Mutating a nanobody against a wasp PDGF-family protein

The starting design was a nanobody modelled against a platelet-derived growth factor (PDGF) family profile domain-containing protein from Vespidae, possibly a single domain of it. Nothing was measured in the lab: every structure and effect was computed.

Target sequence: MRYLRLLILIALSLSNAAPSMTTDDKVHHRLPRRIPYSRTTTIETWRKFPCREPQPRAYILPDLMQSFYQNLGKSVNFPIYIVLKRCDMHSGCCTTSNKSCTPVDSEIYYEDIEIEIYSLKTNNTRKEWIRVEQHGKCACAVTTAEERHHSKKRKPNIVIL

Starting design: QVQLVESGGGLVQAGGSLRLSCAASESTSSSSDRGWFRQAPGPEREFVATIFAKDGSTYYRNSVKGRFTISRDNAKNTVYLQMNNMKPEDTAVYYCAAFKTTKSGSGRYYVYWGQGTQVTVSS

Structure prediction before any mutation:
Amino acid sequence: MRYLRLLILIALSLSNAAPSMTTDDKVHHRLPRRIPYSRTTTIETWRKFPCREPQPRAYILPDLMQSFYQNLGKSVNFPIYIVLKRCDMHSGCCTTSNKSCTPVDSEIYYEDIEIEIYSLKTNNTRKEWIRVEQHGKCACAVTTAEERHHSKKRKPNIVIL
Amino acid sequence: QVQLVESGGGLVQAGGSLRLSCAASESTSSSSDRGWFRQAPGPEREFVATIFAKDGSTYYRNSVKGRFTISRDNAKNTVYLQMNNMKPEDTAVYYCAAFKTTKSGSGRYYVYWGQGTQVTVSS
């Protein structure tokens, strides 16, 4: 089932790309002088987005907290989202393909936030504190392809207080 | 600087018990929240248990609740994790942690990690 979905997505991408690949607007512009092309792009290259600053990542807090409250009749009522600063492979560019953006271990820190928990058993809400992992600085590190594949799936560490 | 040293890891059969210890090299451990995390093969180090410095409250990952017990001996600057009724999915490197604040009131807690101790549960 997953492989069939992947093949369908690849086929759709190739179908959409095929009609656009017939353009030839560059064929007649082989002059050595620098002439700006009329085509514009919003695609940036690696120089504009170096791996340095942790980047904002939105998390659905009920989903993050599910393992703490599953089977207890509890759920997070507020906030529904939190935004954390994270270093992952999408947090900035490195200069070689065997490196990727990684948190600097000595700059990992935690911050406390008050959340609201609904309890089905009491039909009430109450305030609880959690301690949530934040990244303070990113740097390029040597990584394997498997590490890069799993980088964006890494969840923040959370401690219930 | 706080240095943390774990001990007590090893091989245990399913259903068995182990007790991990985490000694701190500094006397300030009584003022720090302490915890245990673990890392199985894969990218995530997951929360296991914590003990809060102010009132001794304890919190557990749901999958270990009722099987694991965290405790603290302030005289020895040591935190323990008693792991009972162990399961193969408890196999991981276990790390102890100390959360320390700066006196600046920044609201940030930096984590000092131990070196880790391997726990393997055979079926």

Numbering is sequential along each chain, without an antibody scheme. The binder's CDR3 lay along a target strand. Binder Y109 paired backbones with target Y110 and hydrogen-bonded to target D112 and R131, while binder R108 rested on target Y109 and E111. Binder F99 and V111 met target Y110, and D33 in CDR1 formed a salt bridge with target R131. The binder's framework F37 and F47 and CDR2 T50, F52 and Y59 covered the target's C-terminal stretch, N157 to L161. Each new design was compared with its parent, the best so far.

The first design changed R to G at position 108 and Y to K at position 110, both in CDR3. Predicted binding was weaker. Both original side chains had leaned on target Y109. The variant could not be placed reliably, so the loss of that packing was only a possible explanation.

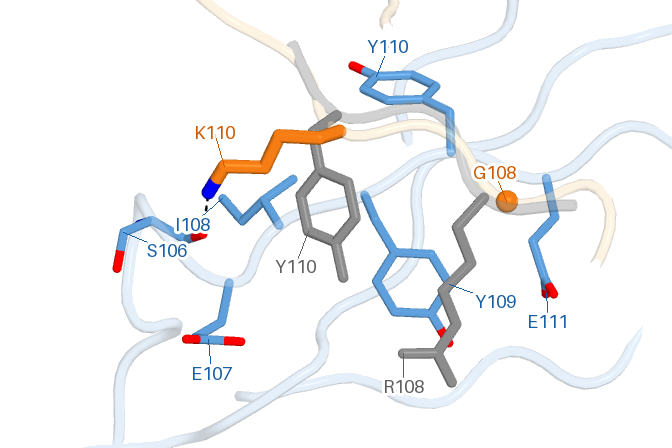
R to G at 108 and Y to K at 110 near target Y109 and E111, with old side chains gray, new ones orange and target residues blue. These views use one predicted model apiece and draw its polar contacts as dashes; the text goes by what most predictions agree on, which may be fewer bonds.

The next design paired T to I at position 102 with Y to K at position 110, and it outperformed the parent in silico. Binder T102, in CDR3, had made no consistent contact, whereas I102 packed against target Y109. Binder K110 left that ring and hydrogen-bonded to the backbone of target S106, and binder G107 gained a backbone hydrogen bond with target D112. Isoleucine may have taken over covering the aromatic ring, though neither mutation was isolated. Both were carried forward.

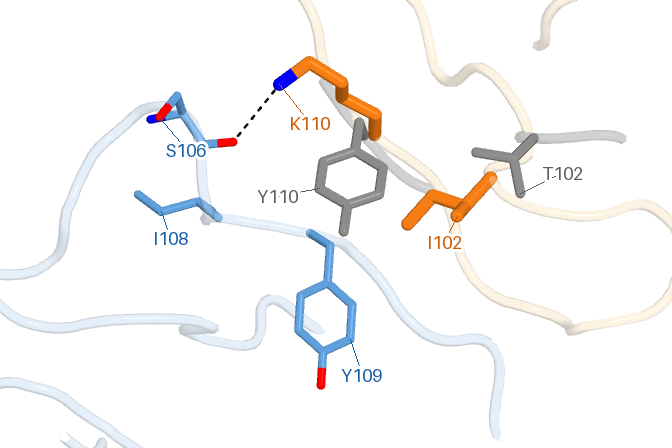
T to I at 102 and Y to K at 110, with target S106, I108 and Y109.

With R to N at position 108 and Y to R at position 109, predicted binding was much weaker. In the parent, binder R108 formed a salt bridge with target E111, and binder Y109 engaged target D112 and R131. No dependable pose emerged, but an arginine beside target R131 could plausibly be repelled.

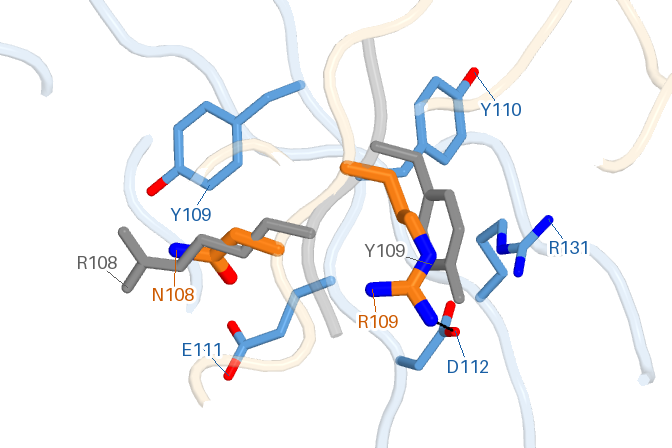
R to N at 108 and Y to R at 109, with target E111, D112 and R131.

Changing D to N at position 33 and F to I at position 52 made the design underperform heavily in silico. Its placement was uncertain. Binder F52 had only grazed target R131, so neutralizing binder D33, that arginine's salt-bridge partner, seemed the likelier cause.

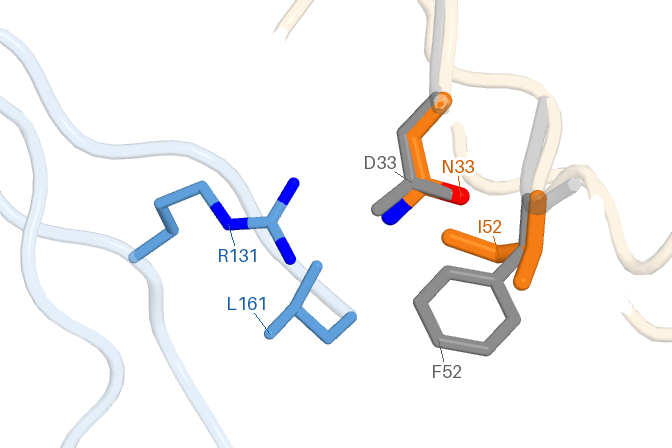
D to N at 33 and F to I at 52, overlaid on the parent's pose, with target R131 and L161.

Next came G to N at position 107 and R to G at position 108, which gave weaker predicted binding. Binder N107 kept the backbone bond with target D112, but G108 merely brushed target Y110 and E111. The arginine's packing and salt bridge were gone, which probably accounted for the decline.

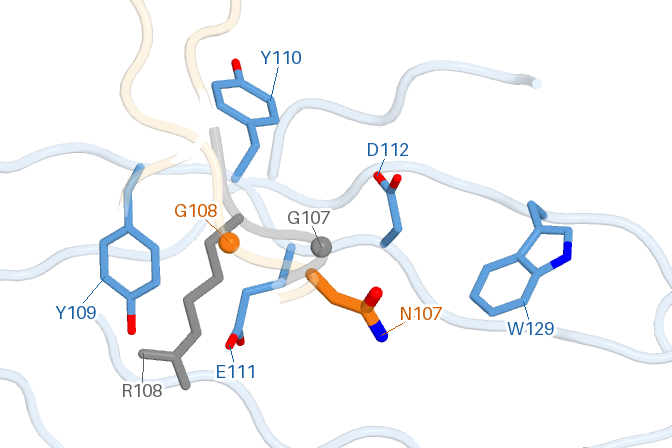
G to N at 107 and R to G at 108, with target Y109 through D112.

A design with D to Q at position 33 and Y to L at position 109 underperformed the parent by a wide margin in silico. It yielded no trustworthy pose. Glutamine lacks the charge that paired with target R131, and leucine's side chain cannot hydrogen-bond, so this polar patch may have lost two partners at once.

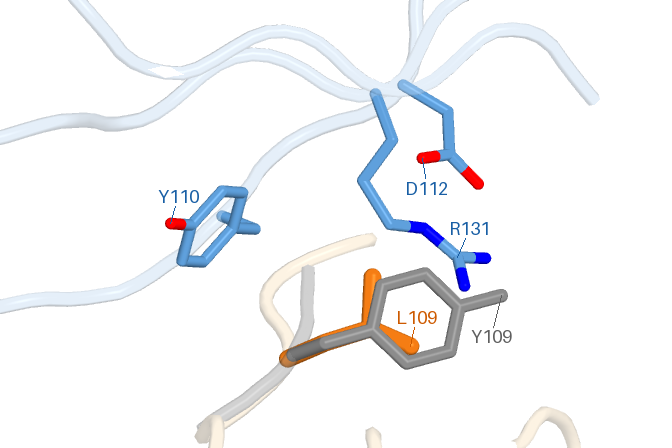
Y to L at 109, with target Y110, D112 and R131.

Mutating S to T at position 31 and R to G at position 108 left predicted binding far weaker. Binder S31, in CDR1, had no stable target contact, which pointed toward the loss of the arginine from target Y109 and E111. Without a reliable pose, the size of the drop went unexplained.

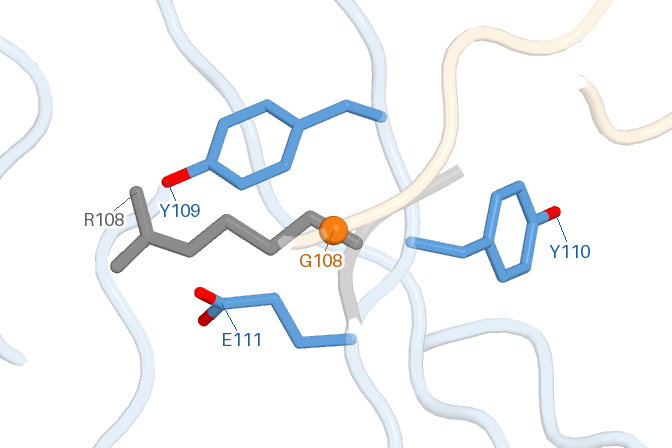
R to G at 108, with target Y109, Y110 and E111.

The following design carried T to Y at position 50 and V to Y at position 111. It greatly underperformed in silico. Binder T50 had sat against target V159, and binder V111 against target Y110. Large rings may have crowded these sites, although the variant's position was too uncertain to tell.

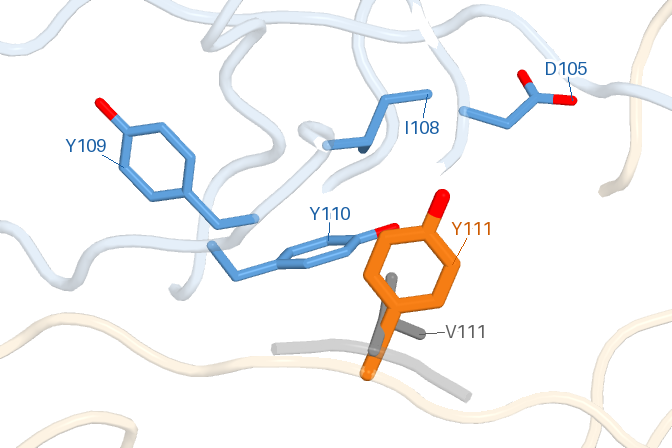
V to Y at 111, with target I108, Y109 and Y110.

After D to Y at position 33 and Y to E at position 59, predicted binding was much weaker, and the complex had no well-defined arrangement. The pair removed the charge facing target R131 and put a carboxylate where binder Y59 had covered target I160 and L161, likely a poor match for those hydrophobic residues.

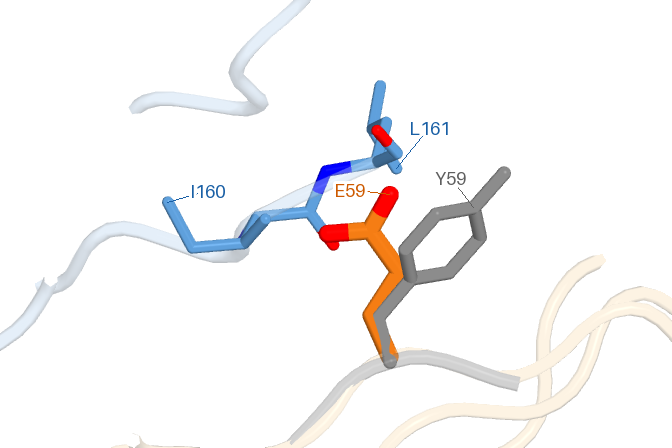
Y to E at 59, overlaid on the parent's pose, with target I160 and L161.

Combining Y to E at position 109 with V to I at position 111 produced a design that underperformed sharply in silico. Its contacts could not be trusted. The isoleucine was a conservative change, so the result suggested that a negative charge near target D112 and R131 could not replace the tyrosine's packing and hydrogen bonds.

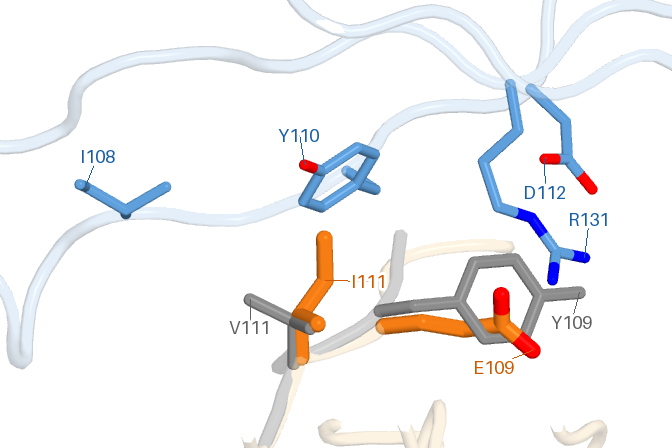
Y to E at 109 and V to I at 111, overlaid on the parent's pose, with target Y110, D112 and R131.

For D to W at position 33 with R to S at position 108, predicted binding was far weaker. No convincing pose was found. The mutations removed the binder's halves of the salt bridges to target R131 and E111, and either loss could have contributed.

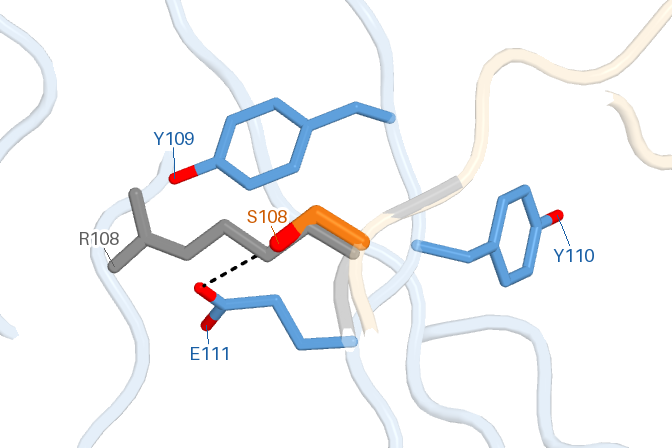
R to S at 108, with target Y109, Y110 and E111.

Another design changed F to L at position 52 and G to N at position 107. It outperformed the parent by a wide margin in silico. Binder position 52 stayed peripheral, trading a glancing contact with target R131 for one with target L161. Binder N107 kept its backbone pairing with target D112 and added a hydrogen bond to that residue's backbone, perhaps steadying CDR3 on the strand. That extra bond had been absent when N107 sat beside G108, so any benefit may depend on its neighbour. The two mutations' effects could not be separated, and both entered the new parent.

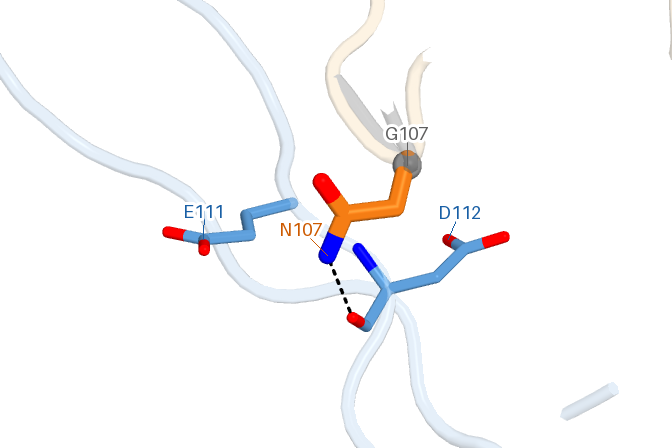
G to N at 107, with target E111 and D112.

With Y to V at position 59 and V to W at position 111, predicted binding became much weaker. Binder V59 still touched target I160 and L161, and binder W111 reached target N157 as well as Y110, but binder F47 lost its contact with target I160. The altered sizes may have disturbed the hydrophobic fit, though the contacts only partly explained so large a drop.

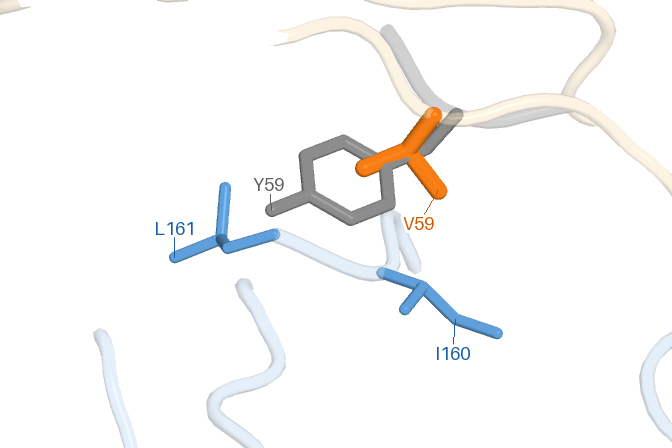
Y to V at 59, with target I160 and L161.

Introducing S to T at position 31 and R to K at position 108 left predicted binding about unchanged, and the parent was retained. Binder T31, like the serine, made no lasting contact. Binder K108 lay against target Y109 and E111 without the salt bridge, suggesting that a long, positive side chain mattered more than that particular bond.

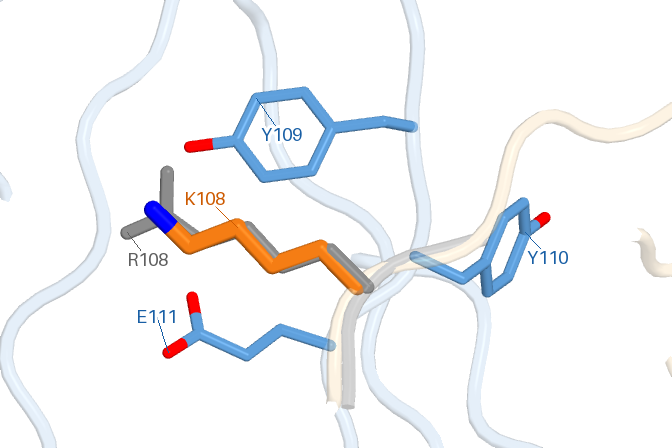
R to K at 108, with target Y109, Y110 and E111.

A design with R to P at position 108 and Y to S at position 109 strongly underperformed in silico. Binder P108 touched target Y109 but lost E111, and binder S109 kept only the backbone bond with target Y110. Binder N107 now packed against target E111 and D112 without its backbone pairing, while binder I102 and F47 lost target Y109 and I160, respectively. Smaller side chains and proline's rigid backbone probably unsettled the loop.

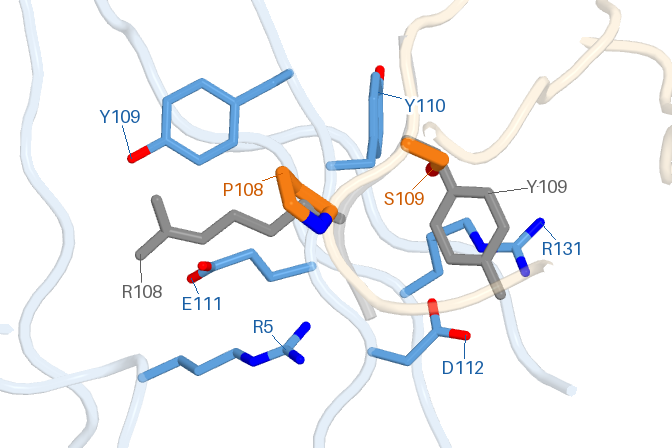
R to P at 108 and Y to S at 109, with target Y109 through D112 and R131.

The best design overall carried F to L at position 52, T to I at position 102, G to N at position 107 and Y to K at position 110. Its predicted binding was far stronger than the starting design's, and its interface was modelled with moderate confidence.

Final design: QVQLVESGGGLVQAGGSLRLSCAASESTSSSSDRGWFRQAPGPEREFVATILAKDGSTYYRNSVKGRFTISRDNAKNTVYLQMNNMKPEDTAVYYCAAFKTIKSGSNRYKVYWGQGTQVTVSS

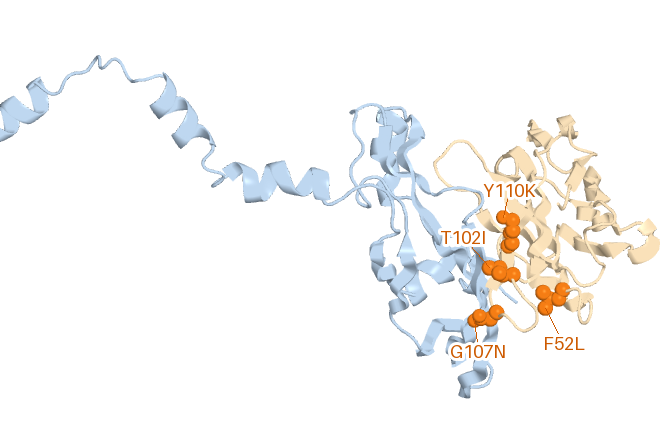
The whole final complex, with the target pale blue, the binder pale orange and side chains that differ from the start as orange spheres.

Because mutations came in pairs, preferences at single positions remain inferences. The predictions favor a binder whose CDR3 pairs backbones with target Y110 and D112, and which surrounds target R131 with an acidic D33, an aromatic, hydrogen-bonding Y109 and the untested F99. They favor a long, basic R or K at binder position 108, hydrophobic I102 together with K110, and polar N107 together with L52. They also favor keeping the binder's aromatic F47 and Y59 and compact T50 on the target's hydrophobic C-terminus, and its small V111 on target Y110. The changes to avoid, by these predictions, are removing the binder's charge at 33, shortening 108, replacing the tyrosines at 59 or 109, and adding bulky rings at 50 or 111.